# Fitting a minibinder to gluconate 5-dehydrogenase

A tryptophan, its broad indole ring carried on a loop, was the most distinctive residue of this site on gluconate 5-dehydrogenase from Bacillaceae. The binder was a 64-residue miniprotein with three helices.

Target sequence: MKSSLFDLSGCTALITGGGTGLGRIMAETLAEYGAEVAVCSRNIAHGLETAELITARYGRKAKAYSCNVAVEEEVIEVVQRVTEDFGPIHILINNSGTTWGEKVEEMPYEAWKKVMDVNLGGTFLMSKYVGRQMIQNRQGKIINIGSVAGIKAEAPDVLNAIGYSASKAGIHHFTKDLARKWGEYGINVNAIAPGFFESKMTRHVLSENQEKIIHKNPMKRLGDPDSLKGAVMLLASRASDHITGQIIAVDGGSSL

Starting binder: MTKEEIYELAEEVYEELVDQGLFSKKTALQAFEDVSGNPSEEELKLFDEAFKQFFEDKLEDKVN

This is the structural model for those sequences.
Amino acid sequence: MKSSLFDLSGCTALITGGGTGLGRIMAETLAEYGAEVAVCSRNIAHGLETAELITARYGRKAKAYSCNVAVEEEVIEVVQRVTEDFGPIHILINNSGTTWGEKVEEMPYEAWKKVMDVNLGGTFLMSKYVGRQMIQNRQGKIINIGSVAGIKAEAPDVLNAIGYSASKAGIHHFTKDLARKWGEYGINVNAIAPGFFESKMTRHVLSENQEKIIHKNPMKRLGDPDSLKGAVMLLASRASDHITGQIIAVDGGSSL
Amino acid sequence: MTKEEIYELAEEVYEELVDQGLFSKKTALQAFEDVSGNPSEEELKLFDEAFKQFFEDKLEDKVN
């Protein structure tokens, strides 16, 4: 019997982009199950709110840091600071991301570069520097946040963000390749690929296409952001000790 | 809405939609139209100006 299968007590988690949206939900979920949590983002203000909420609600140590994941020197510094403040990092969630929607023929190259640098470059840089200590400690869980946009191409009226889609496909293959290389060190590397989900803005943004998106979804609804909690806990905990290199779509089947 | 309020709305929309890949000028405009109701041609021009500044700022974003 493994009653402690999802217990994260004694673990430190670092979540990039942990101040808002899905990153905040994942940070809170890990803390609920016992983890101490470091969140980082370019704008520290939202991360501070997340850290305060975690401490108040769950009594867990939580701290916020400023970091542009696309800047190698900032990644080196934040990993060092988190390690000094918390000790070894056991769980890394690479969630920082950006996007720019635009017709392919009109997309500025600099916007493309920024999307690639943040999404794919940032995933690489964080994995590199956190991974050095995970290798020495011979344990670690890395969870990369992809997207169904990296699995299935959508019509332009549903999603028109080719840099984002390409970067998320790159993250999926990066996940597989890194898992192959770091499995011998006892490091699991997996990805979650979210589909479209409910938020306060989706009513305004998806109104023209929402019915179309819902009809194409096998489960006939947008995702609930809380639906990610199960996949996060599986991949962050001992429950996934023999799961690596996997891309888990949490999308109601929309990528099929 | 003022230019500053439109800029702040664009930031709010960005923060909420970026995780899903849904941020664009079109989605920011849809949010603006929902808040404004039926915006005038003058209000739409103000949106274009605010969004252009927002886009340039995001490309040069150095927020810590």

In the starting model, the binder's third helix lay against that tryptophan, Trp100. Its first helix met target Met201, and the following loop reached target Phe196 and Phe197. All structures and outcomes here were computed, not measured, with each effect judged by comparing predicted interfaces. Each mutant was compared with the parent sequence, the best design up to that point.

## The binder's first loop and flanking contacts

The first mutant combined valine 18 to leucine, leucine 22 to tryptophan and phenylalanine 55 to tyrosine, and its predicted binding was far weaker than that of the parent sequence. Binder Val18 had rested on target Thr98, Leu22 on target Phe196 and Leu206, and Phe55 on target Trp100 and Pro108. The mutant could not be placed reliably, so crowding by the larger side chains remained only a possible cause.

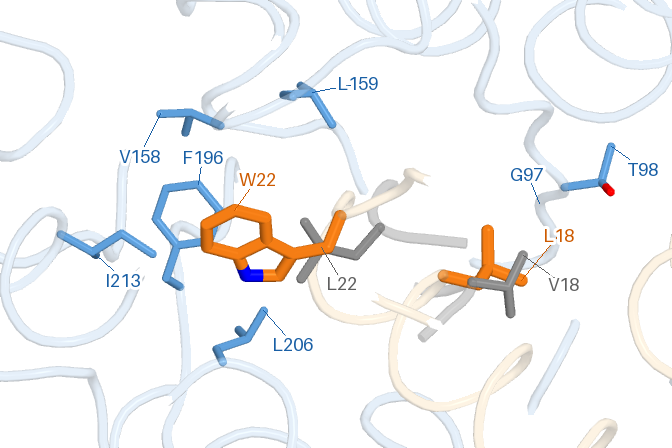
Leucine 22 to tryptophan and valine 18 to leucine near target Thr98, Phe196 and Leu206, with old side chains gray, new ones orange and target residues blue. Each close-up shows one of several predicted models, with close polar atoms joined by dashes; the discussion ignores those that don't recur across predictions.

The predicted affinity conferred by glycine 21 to tryptophan, phenylalanine 23 to isoleucine and asparagine 64 to serine trailed far behind that of the parent sequence. The backbone of binder Gly21 had hydrogen-bonded to target Tyr164, Phe23 had leaned on target Trp100, and Asn64 had made only glancing contacts. No dependable arrangement emerged. A tryptophan may not have fitted where glycine sat, but that swap was not tested alone.

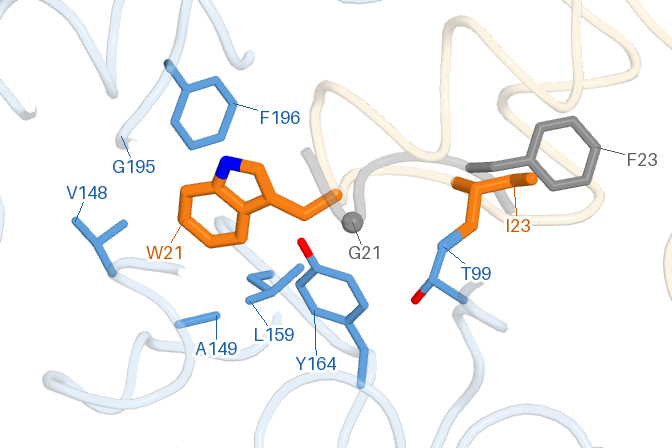
Glycine 21 to tryptophan and phenylalanine 23 to isoleucine near target Thr99, Tyr164 and Phe196.

The complex bearing leucine 22 to valine alone was predicted to be much looser than with the parent sequence. The binder's position became uncertain. Valine is shorter than leucine and branches closer to the backbone, so it plausibly supported the loop less well against target Phe196 and Leu206.

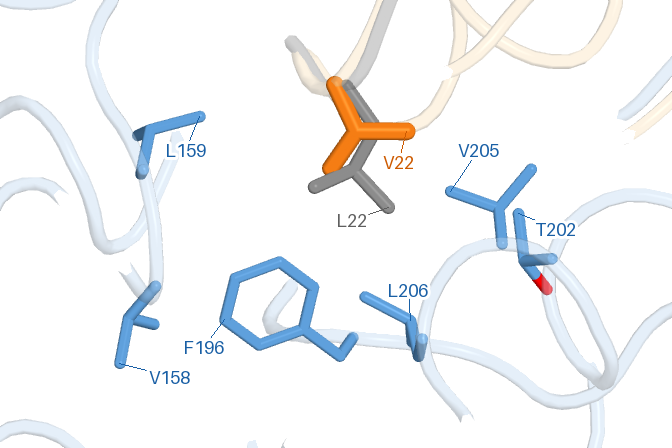
Leucine 22 to valine near target Phe196 and Leu206.

With glutamate 15 to histidine, phenylalanine 55 to tyrosine and aspartate 61 to glycine, the modelled interaction was about as strong as before, and the parent sequence was retained. Binder His15 only brushed the target, while Tyr55 still met target Trp100. Gly61 exchanged a salt bridge with target Arg42 for a backbone hydrogen bond. Elsewhere, binder Ala31 replaced Thr27 against target Val205, and the first loop lost its packing on Trp100 and the bond made by Gly21. Gains and losses may have cancelled.

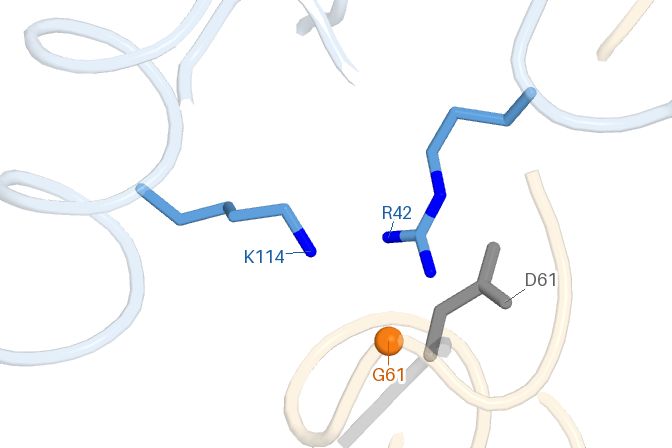
Aspartate 61 to glycine near target Arg42 and Lys114.

## The target's paired phenylalanines and the surrounding surface

For glutamine 20 to tyrosine, the prediction was improved binding, and this mutant became the parent sequence. Binder Gln20 had contacted target Phe196 and Phe197 and hydrogen-bonded to the latter's backbone. Tyr20 gave up that bond but kept the packing and also reached target Thr202. An aromatic ring apparently suited these aromatic neighbours well enough to outweigh both that loss and a lost hydrogen bond between binder Glu16 and target Ser199.

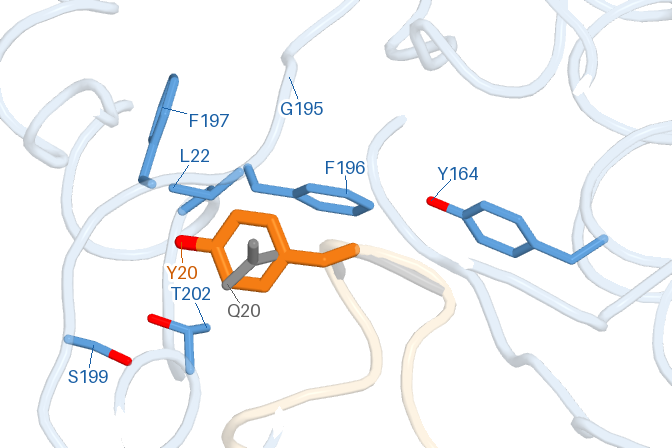
Glutamine 20 to tyrosine near target Phe196, Phe197 and Thr202.

The affinity expected from threonine 27 to tryptophan, lysine 58 to glutamine and aspartate 61 to glutamine fell far below that of the parent sequence. Binder Thr27 had touched target Val205, Lys58 had lain on target Trp100, and Asp61 had formed salt bridges with target Arg42 and Lys114. Added bulk or lost charge could have been responsible, but there was no trustworthy structure to distinguish them.

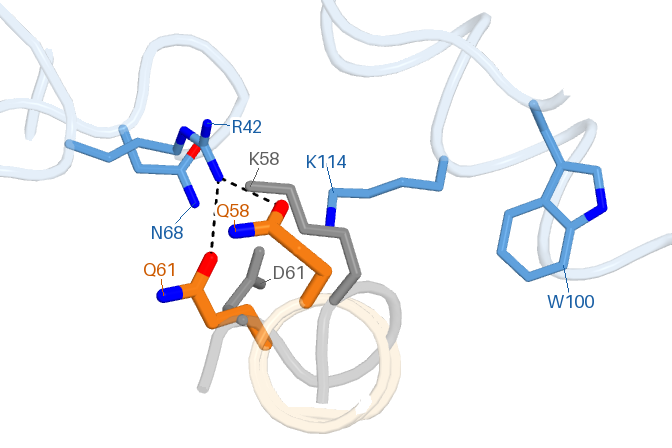
Aspartate 61 to glutamine and lysine 58 to glutamine near target Arg42, Trp100 and Lys114.

With tyrosine 20 to leucine, the complex was computed to be far looser than with the parent sequence. Binder Leu20 merely grazed target Phe196, Phe197 and Thr202, where tyrosine had packed. This single swap suggested that hydrophobicity was insufficient here, and that the ring's reach or flat shape mattered.

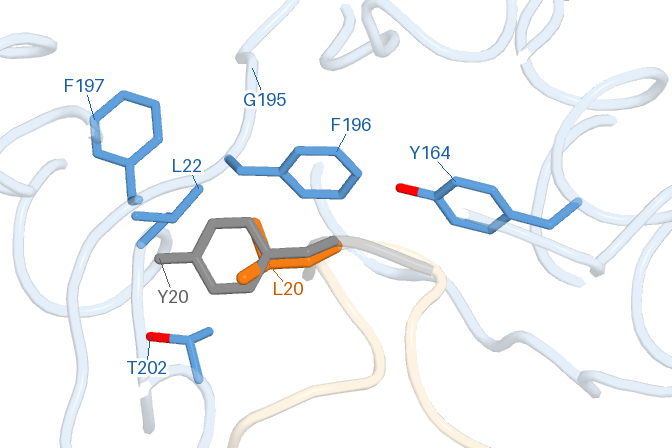
Tyrosine 20 to leucine near target Phe196, Phe197 and Thr202.

Due to leucine 22 to valine, aspartate 34 to serine and phenylalanine 55 to lysine, the predicted interaction was undermined. In this background, binder Val22 did reach target Phe196 and Leu206. Ser34 hydrogen-bonded to target His204, which aspartate had only skimmed, and Lys55 formed a salt bridge with target Glu102. However, binder Phe23 and Phe51 both lost their hold on Trp100. Its earlier solo result made valine a suspect, although the blame could not be assigned.

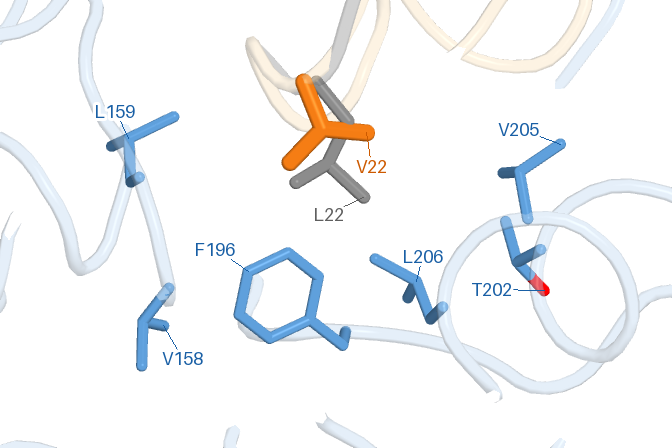
Leucine 22 to valine near target Phe196, Thr202 and Leu206.

For valine 18 to serine, phenylalanine 55 to valine and leucine 59 to valine, the prediction was weaker binding than with the parent sequence. Binder Ser18 made only faint contact with target Thr98. Val55 and Val59 both touched Trp100, but gave up their predecessors' contacts across target Pro108, Glu110 and Ala111. The smaller side chains probably covered this surface less completely.

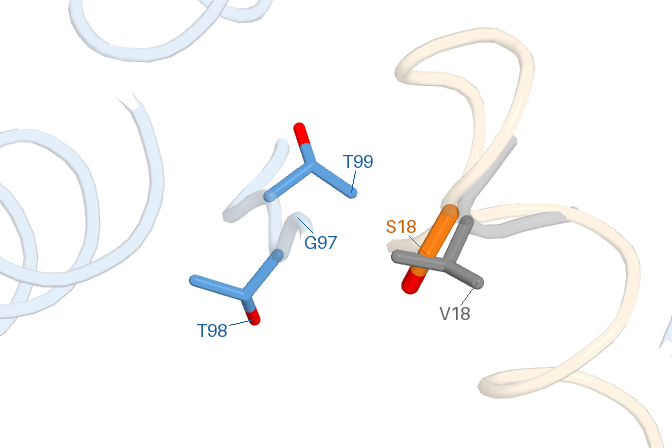
Valine 18 to serine near target Gly97, Thr98 and Thr99.

The computed affinity conferred by aspartate 19 to glutamate and phenylalanine 23 to tyrosine trailed that of the parent sequence. Binder Glu19 preserved the hydrogen bonds to the target's Leu22 backbone and Tyr164. Tyr23 kept the packing against Trp100 and the backbone pairing with target Gly101. The contacts did not explain the decline.

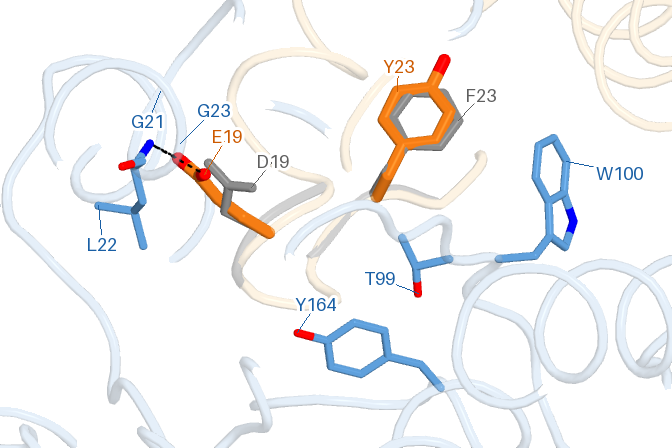
Aspartate 19 to glutamate and phenylalanine 23 to tyrosine near target Leu22, Trp100 and Tyr164.

The complex carrying valine 13 to asparagine, leucine 17 to histidine and tyrosine 20 to leucine was expected to be much looser than with the parent sequence. Binder Val13 and Leu17 had covered target Met201, with Leu17 extending to target Thr202 and Val205. The mutant found no convincing placement. Polar side chains would seem ill suited to that largely nonpolar patch, but Leu20 had already been very costly alone and could have accounted for the result.

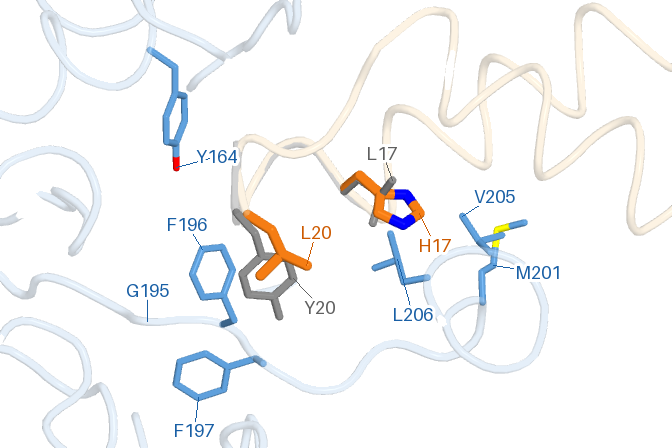
Tyrosine 20 to leucine and leucine 17 to histidine near target Phe196, Met201 and Val205.

## Around target Trp100 and His204

Due to alanine 31 to valine and lysine 58 to phenylalanine, the modelled interaction was greatly reinforced, and both swaps entered the parent sequence. Binder Lys58 had rested on Trp100, whereas Phe58 also engaged target Thr98, Ala111 and Lys114. Binder Phe54 joined the cluster around the indole. Val31 met target His204, where alanine had only grazed Met201. The wider aromatic packing was a plausible source of the gain, though neither swap was isolated.

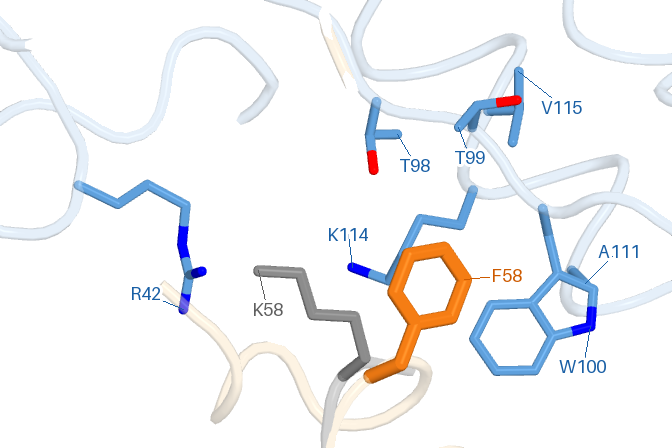
Lysine 58 to phenylalanine near target Thr98, Trp100, Ala111 and Lys114.

After phenylalanine 51 to valine, predicted binding was weakened relative to the parent sequence. Binder Phe51 had lain against Trp100, but Val51 made no lasting target contact, presumably because it was too short. New contacts on the first helix, including a salt bridge from binder Glu12 to target Lys200, apparently did not compensate.

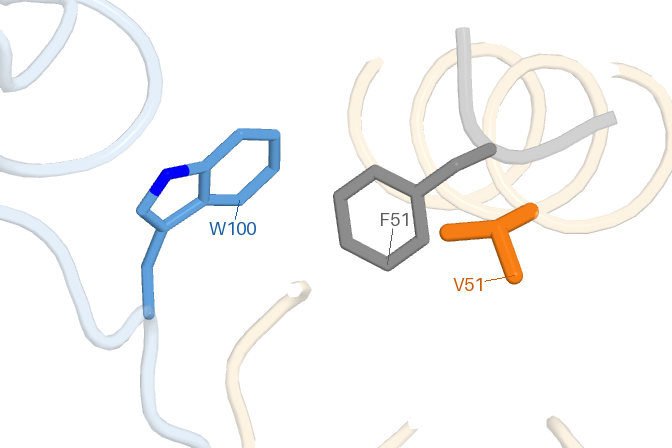
Phenylalanine 51 to valine near target Trp100.

The affinity predicted for leucine 22 to arginine with phenylalanine 23 to leucine fell far short of that of the parent sequence. The original pair had linked target Phe196 and Leu206 to Trp100, and the mutant gave no reliable bound structure. A charge among nonpolar neighbours, the loss of a ring beside the indole, or both could have disrupted the loop.

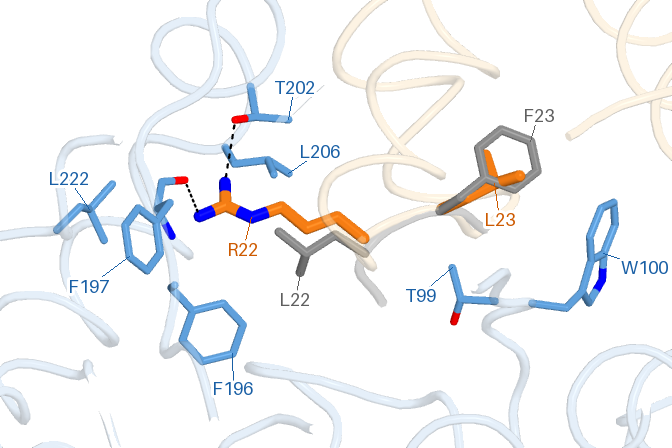
Leucine 22 to arginine and phenylalanine 23 to leucine near target Trp100, Phe196 and Leu206.

The complex bearing tyrosine 14 to histidine, aspartate 34 to serine and phenylalanine 55 to lysine was predicted to be tighter than with the parent sequence, and all three swaps were kept. Binder His14 retained a hydrogen bond to target Thr98 and added another to the backbone of target Thr99. Ser34 stayed against target His204 without aspartate's hydrogen bond, while the backbone of binder Gln30 gained one there. Lys55 left target Ala111 but still lay along Trp100 and Pro108, and its charge paired with target Glu102.

Ser34 and Lys55 had also appeared in a weaker mutant, alongside Val22 and before Phe58 was present. Their value may therefore have depended on their neighbours, and no single swap could be credited.

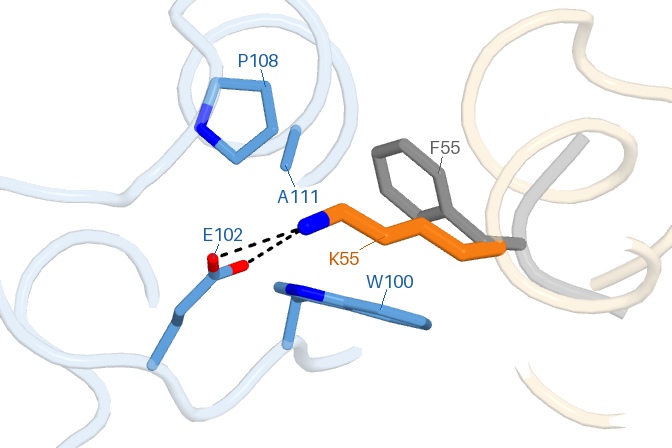
Phenylalanine 55 to lysine near target Trp100, Glu102 and Pro108.

## The whole interface

This last mutant was the best design overall and was predicted to bind far better than the starting binder. It carried His14, Tyr20, Val31, Ser34, Lys55 and Phe58.

Final binder: MTKEEIYELAEEVHEELVDYGLFSKKTALQVFESVSGNPSEEELKLFDEAFKQFKEDFLEDKVN

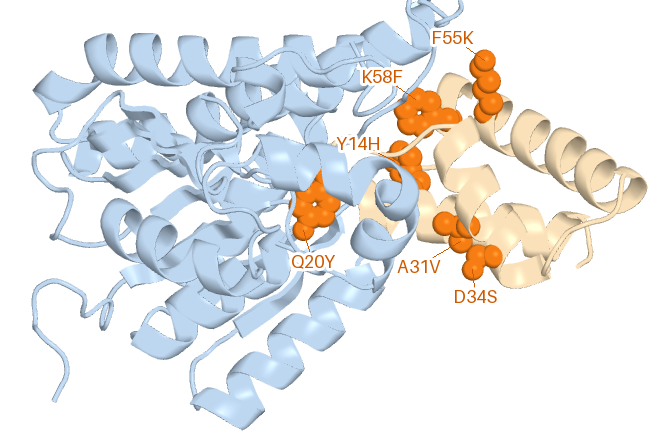
The final complex, with the target pale blue, the binder pale orange and side chains that differed from the start as orange spheres.

The predictions favored a binder that surrounded target Trp100 with aromatic rings, supplied by Phe23, Phe51, Phe54 and Phe58. Beside them, position 55 accommodated a lysine that could both pack and reach target Glu102. At the target's paired phenylalanines, they favored tyrosine at binder position 20 and leucine at 22, with Asp19 and Gly21 retained in the same loop.

The favored design also kept nonpolar residues at 13, 17 and 18 against target Met201 and Thr98, a hydrogen-bonding side chain at 14, and aspartate at 61 near target Arg42 and Lys114, although glycine was tolerated there in one combination. The clearest things to avoid, each tested alone, were leucine at 20 and valine at 22 or 51. Combined swaps argued more tentatively against bulk at 21 or 27, bulk or charge at 22, and replacing Phe23.